# Designing a minibinder against Clostridium adenylate kinase

How does a small protein grip a surface where greasy side chains lie among charged ones? This site on Clostridium adenylate kinase mixes isoleucines and tyrosines with lysines, arginines and glutamates. Covering its nonpolar parts means approaching charges that are otherwise comfortable in water.

Target sequence: MNSDFDKKVIFVGGIHGVGKTTLCEEISKKISLKHYSASELISNLKSENITKNKEVSNVRENQNILLESVDRYLNNEEYYLLDGHFCLLNRDENIVEVPFNTFRLLGLKAIIVLVDHESQILKRLVDRDAKSYSIDFMKEFQKKEIYYAKEVAIRIGVRYKVINKTSDVNETLEFITSIINK

Starting binder: MTYEEYLKTLSKKELLKLVIEYFEMFRKKGKSLDKVYDLSSGFNDEEKEMEDFTKEDYIEFILIADKEYNK

Computed backbone of the complex, before any changes:
Amino acid sequence: MNSDFDKKVIFVGGIHGVGKTTLCEEISKKISLKHYSASELISNLKSENITKNKEVSNVRENQNILLESVDRYLNNEEYYLLDGHFCLLNRDENIVEVPFNTFRLLGLKAIIVLVDHESQILKRLVDRDAKSYSIDFMKEFQKKEIYYAKEVAIRIGVRYKVINKTSDVNETLEFITSIINK
Amino acid sequence: MTYEEYLKTLSKKELLKLVIEYFEMFRKKGKSLDKVYDLSSGFNDEEKEMEDFTKEDYIEFILIADKEYNK
């Protein structure tokens, strides 16, 4: 008997500014794989519900909204790229982990973590967000992203791969193809 | 028999199960795993995918985790 929630998600992590959406869009074009970002799904579902005075910014509520979005918008027959984060910054700019239960429930089939040199990530954040962080903070943030992604992959029993932003996209395509054709 | 000697008798599947138990133990106590990862040469190797981990990589992680957990 098949589960109604057996989604097929390849999750692409990496800290803010690493270029996850760009990579996912390139892959989506090359192999016709549908792509969503977690932030867009959360934002779209909030907009559809038209909750006027609800300023819901805590990590748990956004993750429940993400899970509802995946249940509504992804079908069980197709693979999807979903880009998002394993670690986020809270209002105090402390590094916090997305709760493990979110990943356990997302229908993950594999995890990719996109990394880049921290100086390049910083440059993109300054250009896009007018935000500046120390290089040491960015090293800690990316390290925690990688460590937690590995833990999640091990605990749920899926393959993972760390991919450098500078790598040939074919490395990523080969990994994804091996997951889909398994 | 030492704990390390015991771990060497286990299969890779049994060792993976133990790794997961240490994750849960650390999380239950609110202890950070960062130092365990920092000290684990196998688990730090970004060139390794999960299927590339050897029994020795798992044993290394477990021994470091056990030491850090009991500090």

The binder has 71 residues, so every higher number below belongs to the target. Initially, binder Ile20, Phe23, Phe43 and Met50 gather around target Ile154, while binder Tyr37, Asp38 and Asn44 meet target Tyr147. Binder Arg27, Asp34, Asp38, Glu49 and Glu51 supply salt bridges.

All structures and binding effects here are computed, not measured. Each mutant is built from, and compared with, the best design so far, called the baseline.

## Glu46→Val

With Glu46→Val, the binder is expected to bind less tightly. Glu46, in a binder loop, only grazes target Ile146 and Val162. Valine finds no lasting contact, and the binder docks differently. Its branched side chain may disturb the loop's shape.

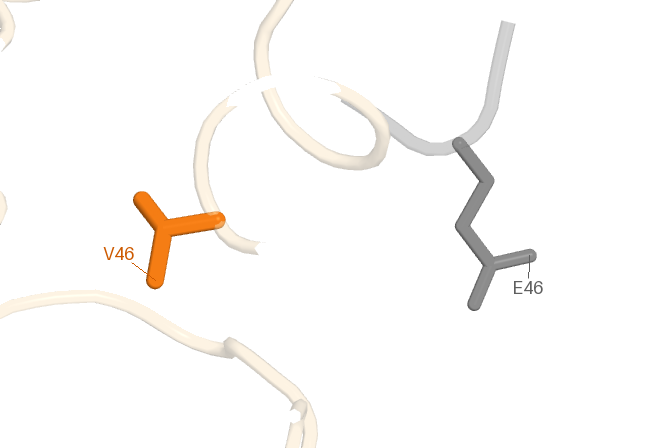
Glu46→Val, with the old binder laid onto the new pose: the old side chain is gray, the new one orange, and target residues, blue in other close-ups, are too distant to draw. Only one of the repeated predictions is pictured each time, with dashes for its possible hydrogen bonds; the description keeps to bonds found in a majority of the models.

## Arg27→Gly

Under Arg27→Gly, interaction with the target is predicted to be strongly disfavored. From helix 2, Arg27 forms salt bridges with target Glu97 and Glu151, despite the nearby positive Arg155. With glycine, the binder cannot be placed reliably. Lost charge pairing and a more flexible helix are both plausible causes.

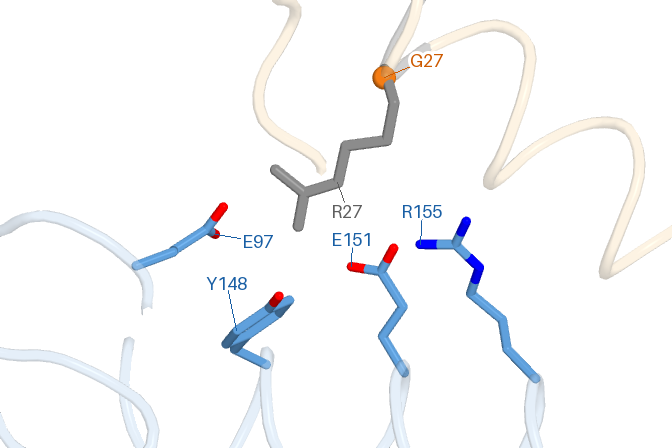
Arg27→Gly, laid onto the earlier pose, with target Glu97, Tyr148, Glu151 and Arg155.

## Glu49→Arg

Relative to the baseline, Glu49→Arg seems to disfavor complex formation in the model. This loop glutamate pairs with target Arg159 and Lys161 and rests against Lys161 and Phe175. Arginine gives up those contacts and brings positive charge near Arg159, probably turning attraction into repulsion.

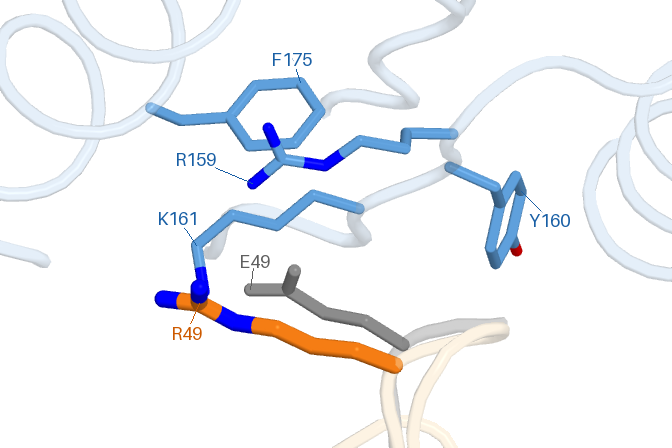
Glu49→Arg with target Arg159, Tyr160, Lys161 and Phe175.

## Arg27→Leu and Asp38→Ile

Here is what Arg27→Leu and Asp38→Ile do together: they sharply lower predicted affinity. Leucine cannot replace Arg27's salt bridges, and isoleucine in helix 3 can neither pair with target Lys143 nor hydrogen-bond to Tyr147 as Asp38 does. No dependable binding arrangement emerges, and the two mutations' effects cannot be separated.

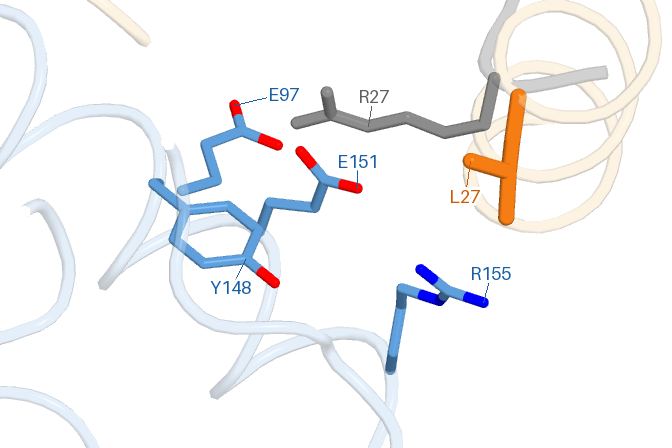
Arg27→Leu with target Glu97, Tyr148, Glu151 and Arg155.

## Phe23→Asn

With Phe23→Asn, binding is expected to be much weaker. The phenyl ring on helix 2 lies against target Glu151, Ile154 and Arg155; even charged residues offer carbon stems to lean on. Small, polar asparagine probably cannot cover this patch, and the binder's placement becomes uncertain.

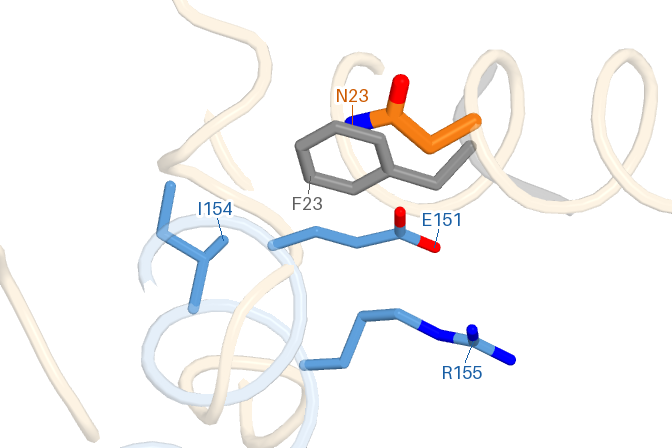
Phe23→Asn, laid onto the earlier pose, with target Glu151, Ile154 and Arg155.

## Lys48→Glu

Under Lys48→Glu, the modelled interaction is disfavored. Either loop residue only brushes target Tyr160, but elsewhere binder Tyr37 loses its hydrogen bond to the Tyr147 backbone. The effect may be indirect: extra negative charge does not automatically help against a lysine-rich surface.

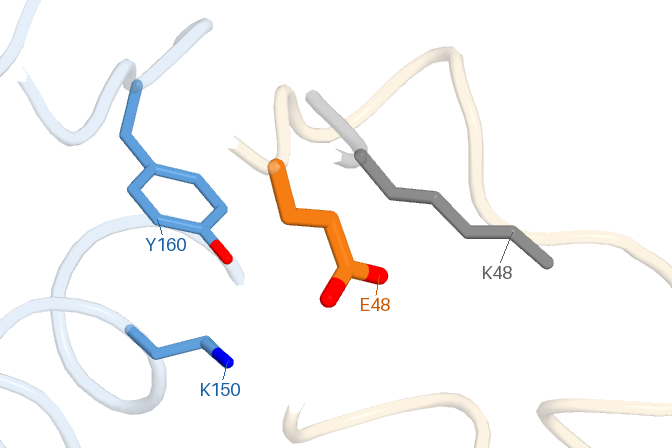
Lys48→Glu with target Lys150 and Tyr160.

## Glu49→Asp and Asp57→Glu

Compared with the baseline, Glu49→Asp with Asp57→Glu is predicted to disfavor complex formation. The shorter Asp49 keeps target Lys161 but loses Arg159 and Phe175. Position 57, in helix 4, has no stable target contact either way. The binder loop also trades contacts: Asp45 and Glu46 engage Lys150 and Ile146, while Asn44 loses its hydrogen bond to Tyr147 and Met50 leaves Val158. Reach at position 49 may matter, though this pair does not isolate it.

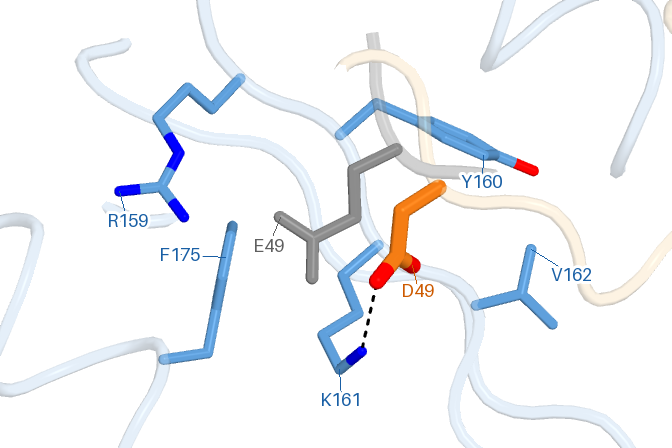
Glu49→Asp with target Arg159, Tyr160, Lys161, Val162 and Phe175.

## Tyr37→Phe and Phe53→Lys

Together, Tyr37→Phe and Phe53→Lys greatly lower computed affinity. In the baseline, Tyr37 on helix 3 lies against target Tyr147 and hydrogen-bonds to its backbone, while loop residue Phe53 rests on Tyr160. The mutant removes a hydroxyl and swaps a ring for a positive charge. It yields no trustworthy docking, so its contacts cannot apportion the blame.

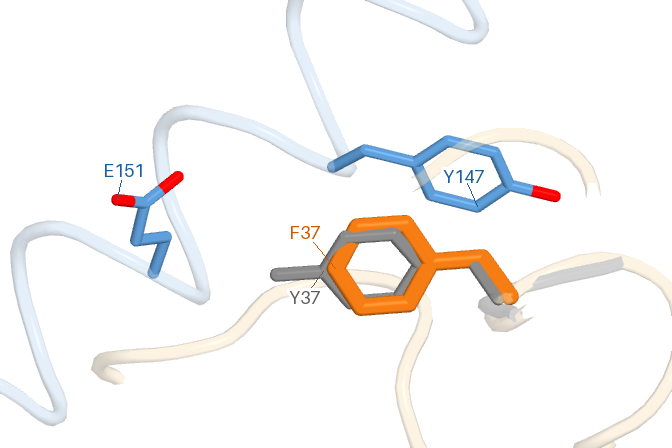
Tyr37→Phe, laid onto the earlier pose, with target Tyr147 and Glu151.

## Lys48→Thr

With Lys48→Thr, the binder is expected to hold less tightly. Threonine, like lysine, scarcely reaches target Tyr160. Binder Arg27 gains packing against Tyr148, while Glu49 loses it against Phe175. These shifts offer no clear explanation, although both replacements of Lys48 remove its positive charge.

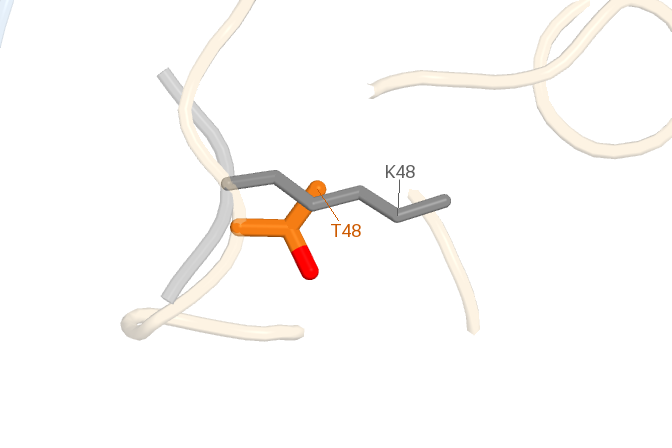
Lys48→Thr, with no target residue near enough to draw.

## Tyr37→Phe

Under Tyr37→Phe alone, interaction is predicted to be strongly favored, and this mutant becomes the baseline. The ring still sits against target Tyr147, but the backbone hydrogen bond is gone. Perhaps that bond does not repay the cost of stripping water from the hydroxyl. The result also points to Phe53→Lys as the damaging mutation in the earlier pair.

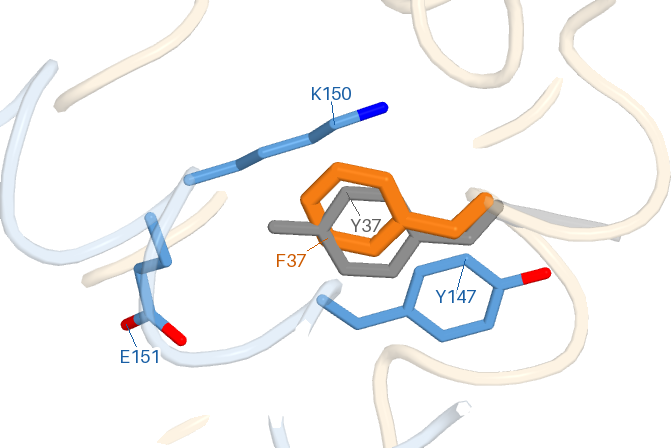
Tyr37→Phe with target Tyr147, Lys150 and Glu151.

## Asp45→Leu

Relative to the new baseline, Asp45→Leu strongly disfavors the modelled complex. The loop aspartate only skims target Lys150, whereas leucine nestles against Lys143, Ile146 and Tyr147. Added contact need not mean improvement: accommodating leucine may pull the loop out of a suitable shape.

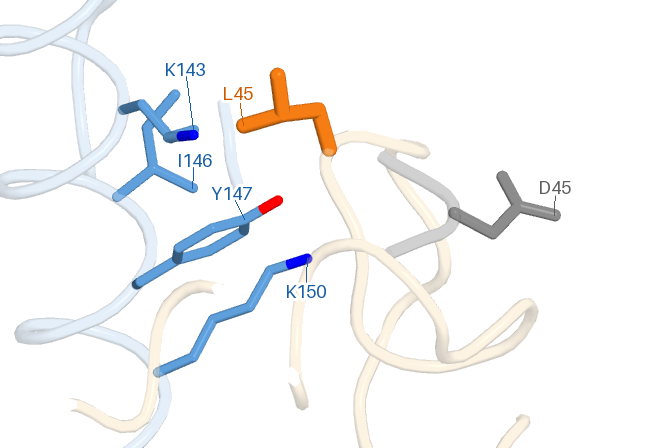
Asp45→Leu, with the old binder laid onto the new pose, beside target Lys143, Ile146, Tyr147 and Lys150.

## Glu46→Pro

Here is what Glu46→Pro does: it greatly lowers predicted affinity. In this baseline, Glu46 leans on target Val162. Proline keeps no consistent contact, and the binder sits differently. Both proline and valine remove the charge and restrict the backbone, so either property could matter.

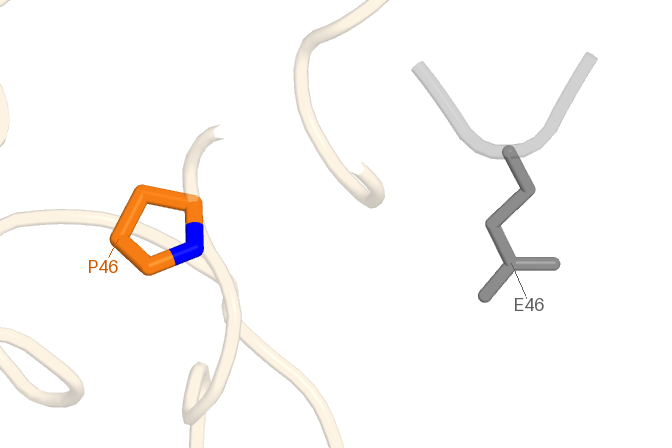
Glu46→Pro, with the old binder laid onto the new pose and no target residue near enough to draw.

## Met50→Tyr

With Met50→Tyr, the binder is expected to bind far less tightly. Both loop side chains contact target Ile154 and Tyr160. Elsewhere, binder Glu51 gains packing against Arg159, while Ile20 loses Ile154. The rigid ring may crowd this patch, although the contacts hardly explain so large a drop.

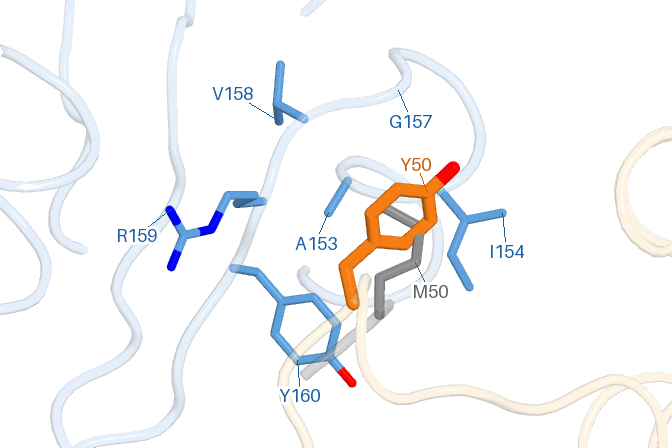
Met50→Tyr with target residues including Ile154, Val158, Arg159 and Tyr160.

## Asp45→Ser

Under Asp45→Ser, the computed interaction is disfavored. Where aspartate hardly meets target Lys150, serine makes backbone hydrogen bonds with Lys150 and Tyr160. Binder Glu24 gains a salt bridge to Arg155, Asp34 packing against Tyr147, and Glu46 a backbone hydrogen bond with Val162, but Ile20 again loses Ile154. Since leucine also fares poorly, aspartate's charge may support the loop or suit this basic surface.

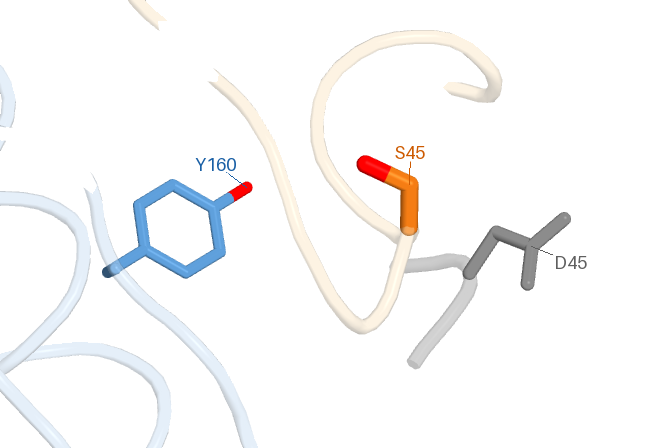
Asp45→Ser with target Tyr160.

## Asp38→Glu

Relative to the baseline, Asp38→Glu seems to leave predicted complex formation about the same. Glutamate keeps the salt bridge to target Lys143 but loses the hydrogen bond and packing with Tyr147, which binder Asp34 now contacts. Charge may matter more than length here. The baseline keeps Asp38.

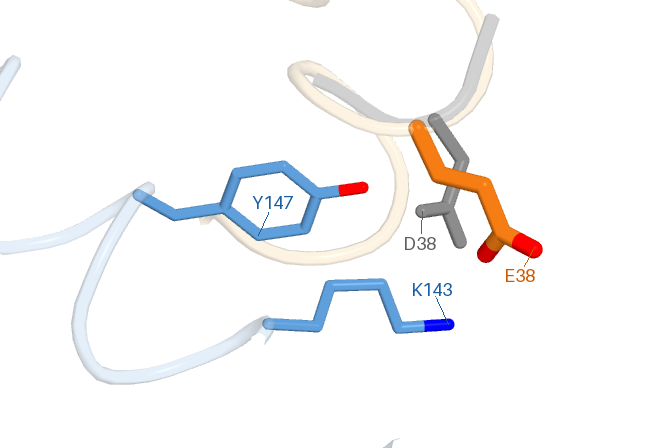
Asp38→Glu with target Lys143 and Tyr147.

## Phe53→Leu

Phe53→Leu raises predicted affinity and is carried forward. Phe53 makes only glancing contact with target Tyr160 in this baseline, as does leucine, so the contacts do not explain the gain. Taken with the lysine result, it suggests that a modest nonpolar side chain suits the binder's own structure here.

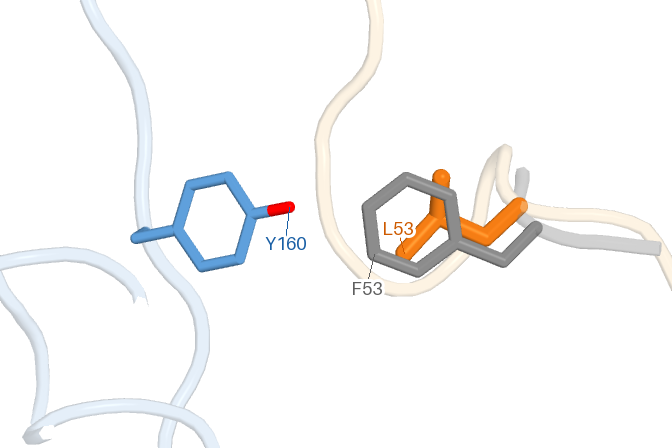
Phe53→Leu with target Tyr160.

## Asp34→Val and Met50→Gln

With Asp34→Val and Met50→Gln, the binder is expected to bind more tightly, and both are kept. On helix 3, valine preserves packing against target Lys144 and Tyr147 while giving up the Lys144 salt bridge. Gln50 retains Tyr160 but leaves Ile154, and binder Asp38 gains packing against Lys143. Neither mutation can be credited alone, but that salt bridge appears dispensable in this combination.

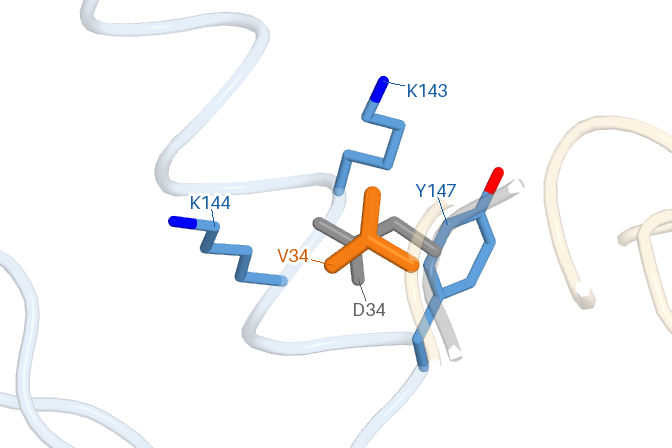
Asp34→Val with target Lys143, Lys144 and Tyr147.

## What this target wants from a binder

The best design carries Asp34→Val, Tyr37→Phe, Met50→Gln and Phe53→Leu. Its interface is modelled with confidence, and its predicted binding is far better than the starting binder's.

Final sequence: MTYEEYLKTLSKKELLKLVIEYFEMFRKKGKSLVKVFDLSSGFNDEEKEQEDLTKEDYIEFILIADKEYNK

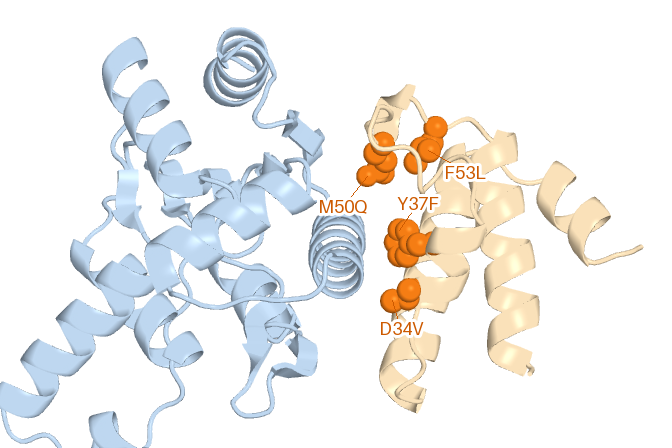
The final complex, with the target pale blue, the binder pale orange and the mutated side chains as orange spheres.

The predictions favor nonpolar rings against the target helix: binder Phe23 on Glu151, Ile154 and Arg155, and Phe37 on Tyr147 and Lys150, with Ile20 and Phe43 also covering Ile154. Around these, they favor complementary charges: Arg27 facing target Glu97 and Glu151, an acid at position 38 facing Lys143, and Glu49 reaching Arg159 and Lys161.

They also favor Leu53, the Val34 and Gln50 pair, and keeping Asp45, Glu46 and Lys48 despite their light contacts. They argue against stripping away Arg27 or Phe23, placing positive charge at 49 or 53, putting tyrosine at 50, and adding loop contacts for their own sake.